Substitutions in a nanobody against the toxin RelE

The target is the addiction module toxin RelE from Rhodobacterales: MELLMQIEGYTPLGERHETDELHMWVSQGLVDFLKAERLGANRKHVDKVVLTLGNLRRNGFRDLSNSTLFVPEGRFPAGRPGMADMAVYAAKSYQLRVYGGIVRIRGQSVFLCPEGTVKKQNKADQAQLKRVAKILGEYHER

The starting nanobody, numbered sequentially along its chain like the target: EVQLVESGGGLVQAGGSLRLSCVASGITVRFSLLAWYRQPPGNERDWVATIYGTSTSYADSVKGRFTVSRDNAKNTLYLQMNSLEPEDTATYYCWDGGSAIWGQGTLVTVSS

Modelled complex:
Amino acid sequence: MELLMQIEGYTPLGERHETDELHMWVSQGLVDFLKAERLGANRKHVDKVVLTLGNLRRNGFRDLSNSTLFVPEGRFPAGRPGMADMAVYAAKSYQLRVYGGIVRIRGQSVFLCPEGTVKKQNKADQAQLKRVAKILGEYHER
Amino acid sequence: EVQLVESGGGLVQAGGSLRLSCVASGITVRFSLLAWYRQPPGNERDWVATIYGTSTSYADSVKGRFTVSRDNAKNTLYLQMNSLEPEDTATYYCWDGGSAIWGQGTLVTVSS
């Protein structure tokens, strides 16, 4: 157990192992969302998205340019003057999306996932993507 | 706006070494997921290496010979290529994972 790896409002995705390439953290709101979606028609898709994130946690990022399961959604303002835009990524299965990005917290790179959605249209919700980027920017420290 | 500019390509003999550079603007290289790809003549673009945070990943064909790194002060990504083989001949591209933007590429030719 690492004393300094607490992120308020977030919990680690799955059991952490020494050999994991990436630290993955999910918000309580995202946990609640995924639990609710898992009780209905999206059960299979929740399991598939969680599996995709677990694989990234264990193995890190490789060839992403051709991925259909984990894709960039773009870069959006961090909401802080002088700070570079934050990249937002989606882990996808059918209409289900989990959004997150890479942030640096106390010298460690963390994949932080604030929100998910069930995508009802062809376009990703730009307001949601911008909100996610602002959240990532708030956690992204030195 | 994200821009990526590769350089350092050229002609090199088999067994030689070369270092490619990718100067970035509009992103912070330190905090970005960045990758090198290569496109051999007449072939598809192949993944070479990825860097994100403190971690790196490599395609099997280059593992042990190529090293991806960065210089945060210069906002620059590097690819150090050692023990080059004729099969490494390709146009090498820098790629930003966050924006899906490509650089224009730099040609590496490895002669036998």

Every structure and every effect on binding here comes from a prediction model, and none is measured.

1. We begin with Y52->F in the binder's CDR2, where the tyrosine packs against the target's L22 and I102. It would seem that this leaves predicted affinity far lower. The phenylalanine keeps I102 but trades L22 for F61. Only a hydroxyl is gone, so that group may help position the ring.

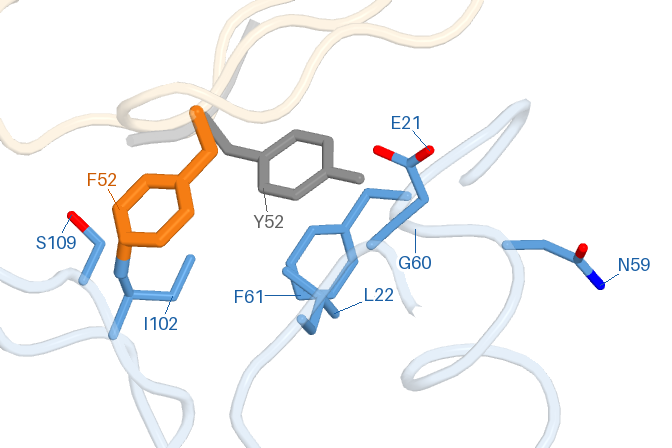
Y52->F near target L22, F61 and I102, with the old side chain gray, the new one orange and target residues blue. Throughout, dashed lines are the polar contacts of just the one model drawn; a bond that most other predictions lack is treated as absent in the text.

2. This mutant pairs S57->R in CDR2 with G98->R in CDR3. S57 hydrogen-bonds to the backbone of target F61, and the backbone of G98 bonds to target Y89. Per the model, the pair probably impairs recognition severely. No reliable pose emerges. Arginine may be too large at either site, but we cannot separate the two.

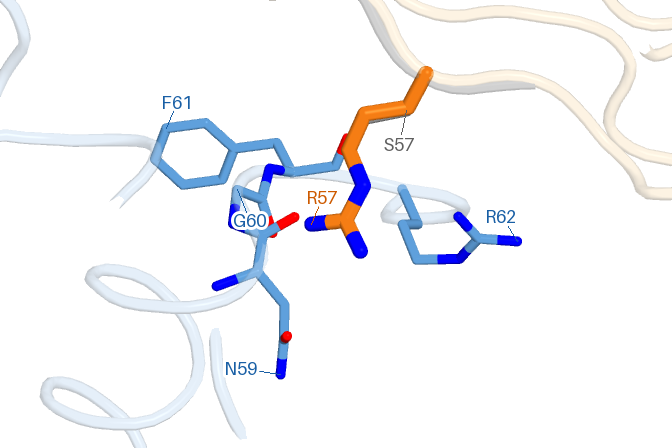
S57->R laid onto the earlier pose, near target N59, G60, F61 and R62.

3. Consider L33->Q in CDR1, where the leucine sits against the target's F61, L64 and I102. Modelled binding becomes much worse, and the nanobody cannot be placed with confidence. A polar amide presumably suits this hydrophobic patch poorly, since it gives up water without finding hydrogen-bond partners.

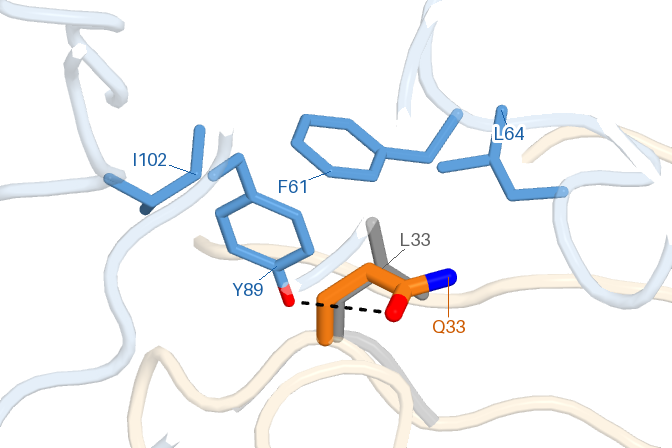
L33->Q near target F61, L64, Y89 and I102.

4. Next come G53->R in CDR2 and D96->T in CDR3. The glycine grazes target S109, while the aspartate forms a salt bridge with target R75. Predicted binding goes sharply down, with no dependable pose. Threonine cannot supply that negative charge, and arginine may crowd the interface, so either could be responsible.

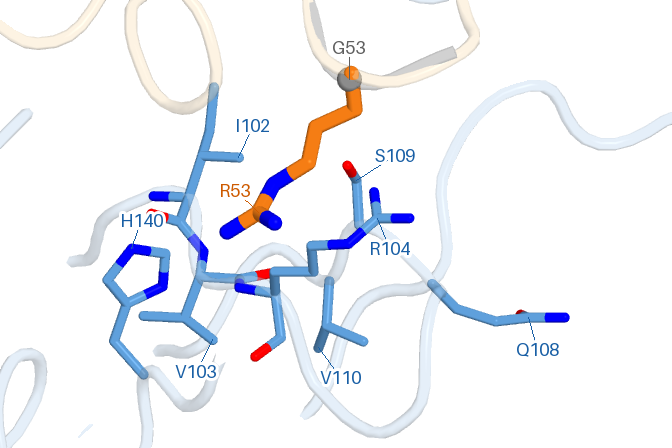
G53->R laid onto the earlier pose, near target I102, R104 and S109.

5. S55->Y replaces a CDR2 serine that hydrogen-bonds to the backbone of target E21. For predicted binding, this is strongly detrimental. Yet the tyrosine packs on the target's E21, G60 and F61 and bonds to the F61 backbone. These contacts do not explain the loss, though a bulky ring may fit this spot awkwardly.

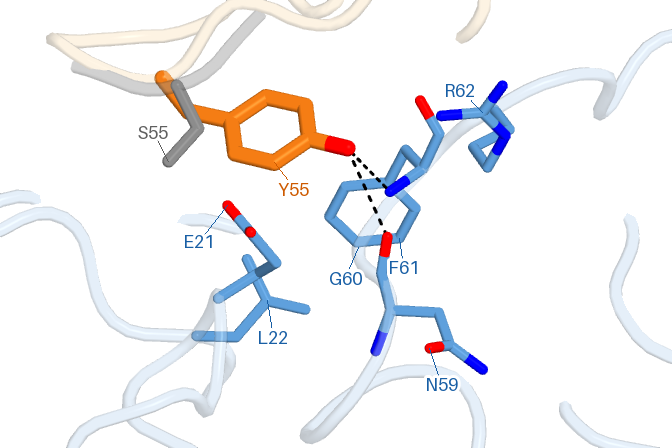
S55->Y near target E21, G60 and F61.

6. With Y52->L we return to the tyrosine lying against target L22 and I102. The model has this mutant binding far worse. Like phenylalanine, leucine touches the target's F61 and I102 and leaves L22, and binder L33 also loses I102. Hydrophobicity alone does not appear to replace this tyrosine.

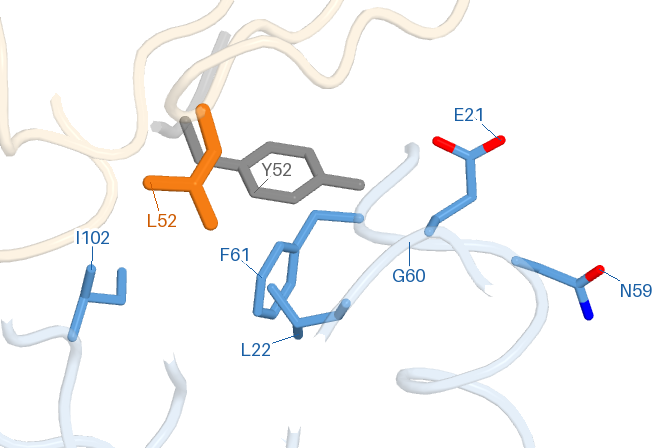
Y52->L near target L22, F61 and I102.

7. Here we have Y58->L in CDR2 and S99->P in CDR3. The backbone of Y58 hydrogen-bonds to target R62, and S99 just brushes target R75. It would seem that the two leave computed affinity much lower. The pose is uncertain. Proline could distort CDR3, or the tyrosine could be supporting its own backbone contact.

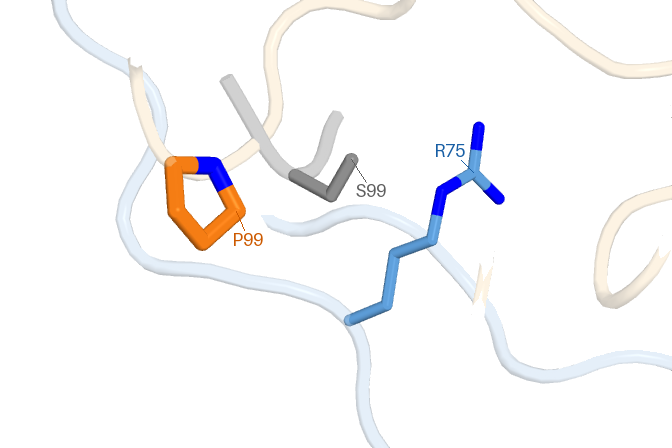
S99->P laid onto the earlier pose, near target R75.

8. Y52->W, at the contact with target L22 and I102, comes with G97->L, at a CDR3 glycine lightly touching target P72 and Y89. Per the model, recognition probably suffers badly, and no convincing complex forms. Both substitutions add bulk, for which one or both sites may lack room.

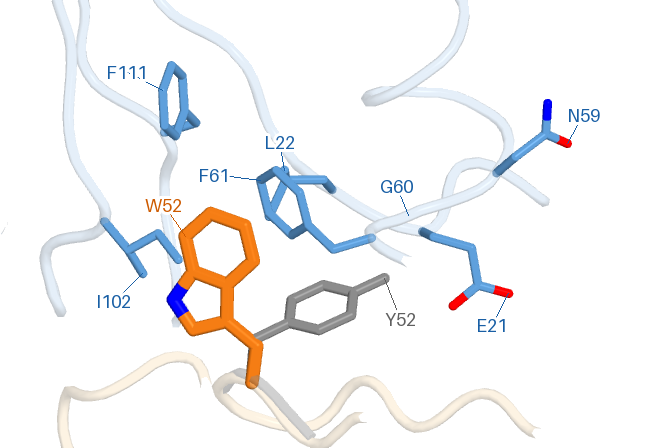
Y52->W laid onto the earlier pose, near target L22, F61 and I102.

9. Now consider S55->D, again at the serine bonded to the backbone of target E21. Modelled binding improves, and this becomes the best design so far. The aspartate hydrogen-bonds to target S109, while binder T50 takes over from S57 in bonding to the target's F61 backbone. A short hydrogen-bond acceptor seems to settle CDR2 better than serine or tyrosine does.

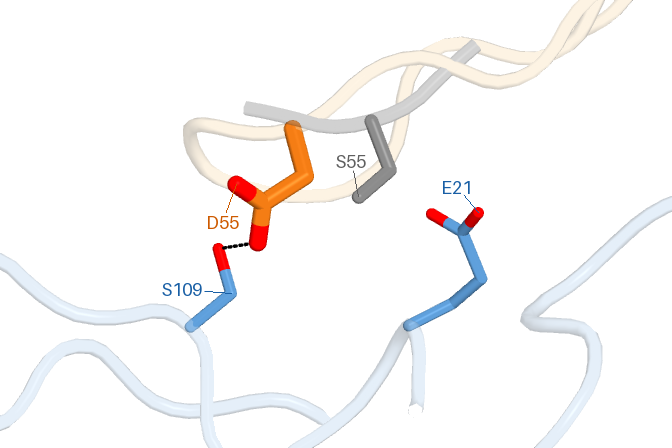
S55->D near target E21 and S109.

10. With D55 in place, the next substitution is S57->K, at a serine now only skimming the target's N59, F61 and R62. Predicted binding goes down. The lysine packs on target E21 and R62 and forms a salt bridge with E21, but binder T50 loses its bond to the F61 backbone. In this setting, that loss may outweigh the new charge pair.

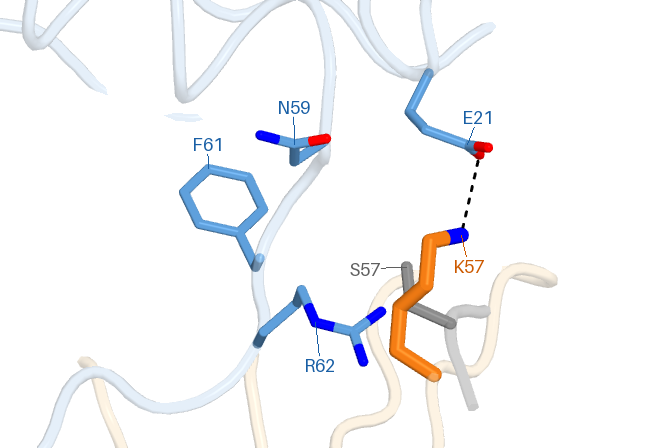
S57->K near target E21, N59, F61 and R62.

11. R30->S and F31->R change neighbors in CDR1. R30 lies near the like-charged target R104, and F31 packs on the target's I102, V103, R104, S109 and H140. For predicted binding, the combination is very detrimental. The backbone of S30 bonds to R104, and R31 lies against target R104 and R142, bonding to the latter's backbone. The pose shifts, and binder Y37 loses its hold on target D63 and L64. Placing arginine among arginines may be the trouble, though neither substitution is tested alone.

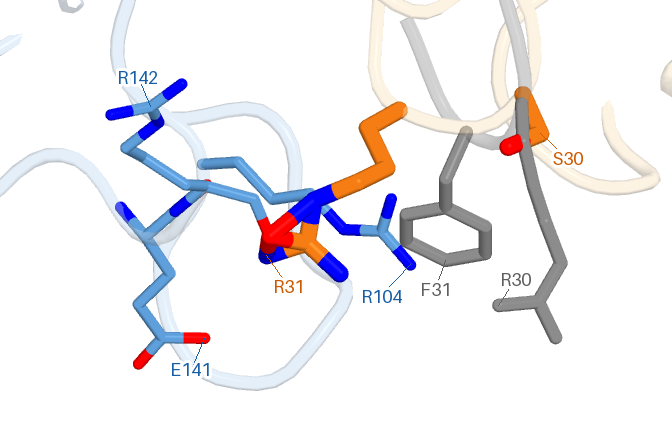
F31->R and R30->S, with the old binder laid onto the new pose, near target R104, E141 and R142.

12. F31->E acts alone on that same phenylalanine, with its broad contact around target I102, R104 and H140. The model has this mutant binding better, so it is now the best design so far. The glutamate packs on target A84 and H140 and hydrogen-bonds to H140, and binder Y52 regains its packing on target I102. An acid plausibly suits a surface bearing R104 and R142.

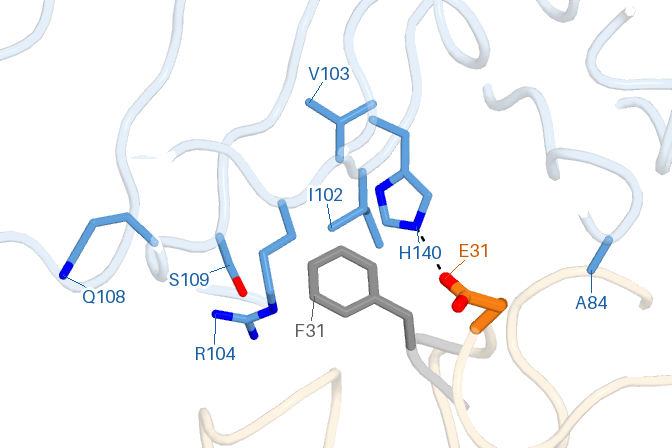
F31->E near target A84, I102, R104 and H140.

13. On the design carrying E31 and D55, we take T28->W in CDR1 together with Y52->L. T28 scarcely reaches target A84, and Y52 now rests on target I102 and S109. It would seem that predicted affinity ends up far lower, with no trustworthy pose. L52 fared badly by itself earlier, so it may suffice to explain this, leaving the tryptophan's effect unknown.

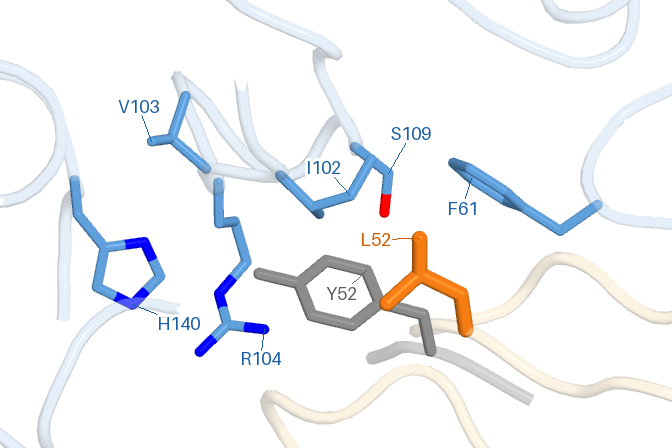
Y52->L near target F61, I102 and S109.

14. This mutant joins S32->R in CDR1 to Y58->W in CDR2. S32 hydrogen-bonds to target R75, and the backbone of Y58 to target R62. Per the model, recognition is probably greatly impaired, and the binder finds no clear position. An arginine facing R75 invites repulsion, although the larger ring at 58 could also contribute.

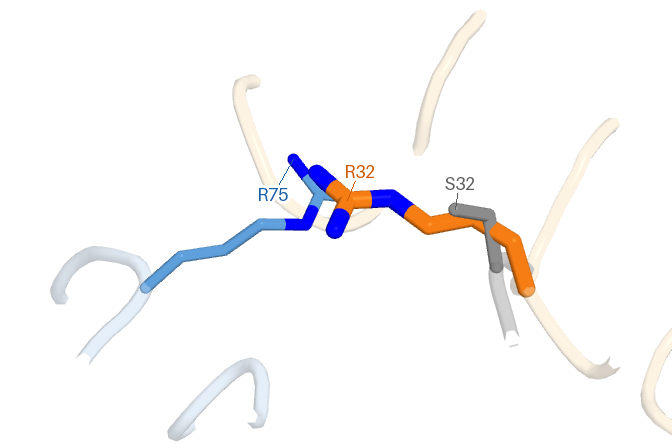
S32->R laid onto the earlier pose, near target R75.

15. Consider E31->Q with Y52->N. The glutamate touches target A84 and bonds to H140, while the tyrosine packs on target I102 and S109. Modelled binding worsens greatly. Q31 makes no lasting contact, and N52 hydrogen-bonds to S109. The pose moves, breaking the bonds from binder S32 to target R75 and from binder Y37 to target D63 and L64. Losing the charge, the ring or both could be the cause.

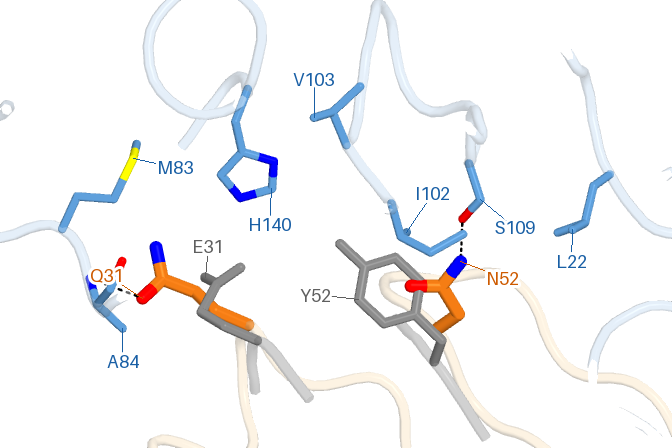
Y52->N and E31->Q near target A84, I102, S109 and H140.

16. D55->S restores the serine in place of the aspartate bonded to target S109, and A100->D alters a CDR3 alanine that grazes target P72. Predicted binding drops steeply. S55 hardly touches target E21, and D100 packs on P72. The bond to the target's F61 backbone passes from binder T50 back to S57, and binder Y52 leaves target I102. This looks like the earlier CDR2 rearrangement undone, but D100 may share the blame.

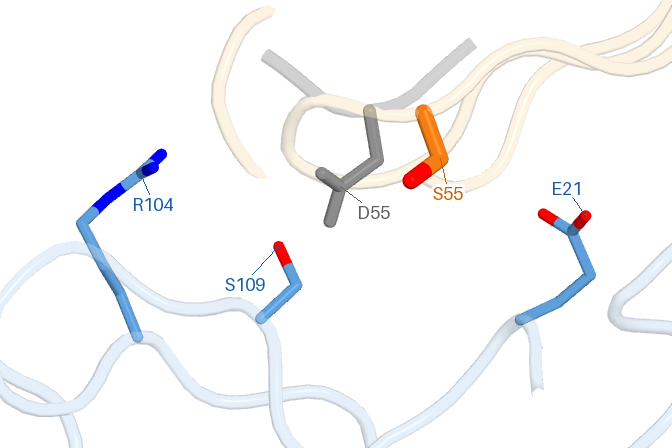
D55->S near target E21, R104 and S109.

17. L33->M is combined with S57->K. The leucine currently packs on target F61 and I102, and the serine makes only faint contact with target R62. For predicted binding, the pair is beneficial, and both are kept. M33 holds F61 and I102 and also reaches target Y89. K57 again forms a salt bridge with target E21, this time with binder T50 still bonded to the F61 backbone. Binder Y52 loses I102, and D55 loses S109. Flexible methionine may fill the hydrophobic patch better. Still, it is never tried alone, and E31 was absent when K57 fared worse, so the credit stays unassigned.

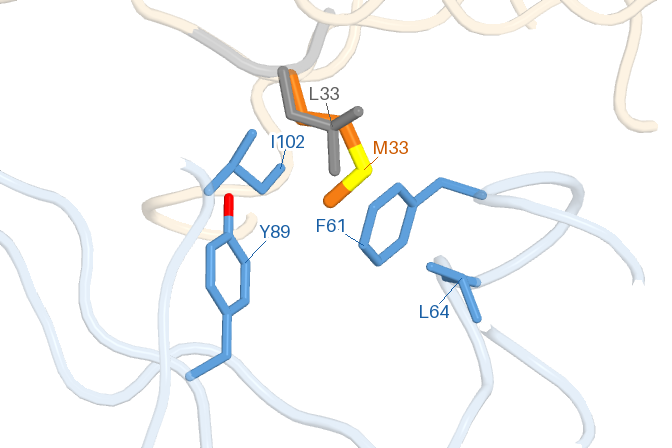
L33->M near target F61, L64, Y89 and I102.

The best design overall carries F31->E, L33->M, S55->D and S57->K. Its interface is confidently modelled, and it is predicted to bind far better than the start: EVQLVESGGGLVQAGGSLRLSCVASGITVRESMLAWYRQPPGNERDWVATIYGTDTKYADSVKGRFTVSRDNAKNTLYLQMNSLEPEDTATYYCWDGGSAIWGQGTLVTVSS

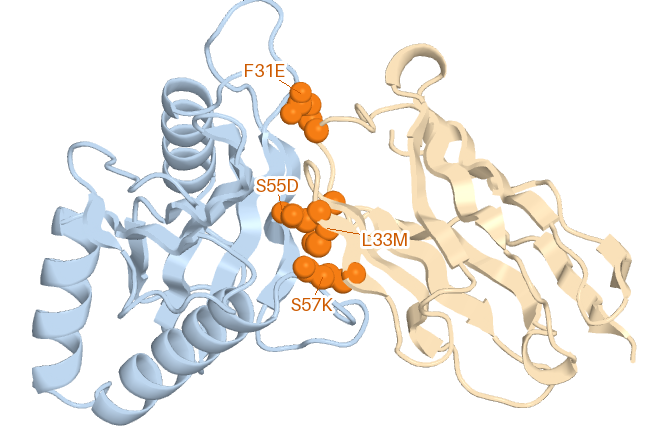
The whole final complex, with the target pale blue, the binder pale orange and the side chains that differ from the start as orange spheres.

So what does this target want? Against its hydrophobic patch of F61, Y89 and I102, the predictions favor a nonpolar side chain at binder position 33, with methionine in the best design. They also favor tyrosine at 52, which ends up against F61 and is not successfully replaced in any mutant.

Facing the target's basic residues, they favor acids and small polar groups. Binder E31 finishes in a salt bridge with R104 and a hydrogen bond to H140, while binder D96 and S32 engage R75 and I27 packs against it. Aspartate is preferred at 55, although its bond to target S109 does not persist. Lysine at 57 can pair with target E21, but is favored only alongside E31 and M33.

The target's loop from F61 to S65 is held by binder Y37, W47, T50, W95 and W102, largely through packing and hydrogen bonds to its backbone. These positions are never varied, so their importance is inferred from the models. The binder's G98 adds a backbone bond to target Y89.

The predictions argue against a polar amide at 33 and a large ring at 55. More tentatively, because these come from paired substitutions, they discourage arginine facing target R75 or R104, bulk in place of the CDR glycines, and new contacts that come at the price of the hold on the target's F61 to S65 loop.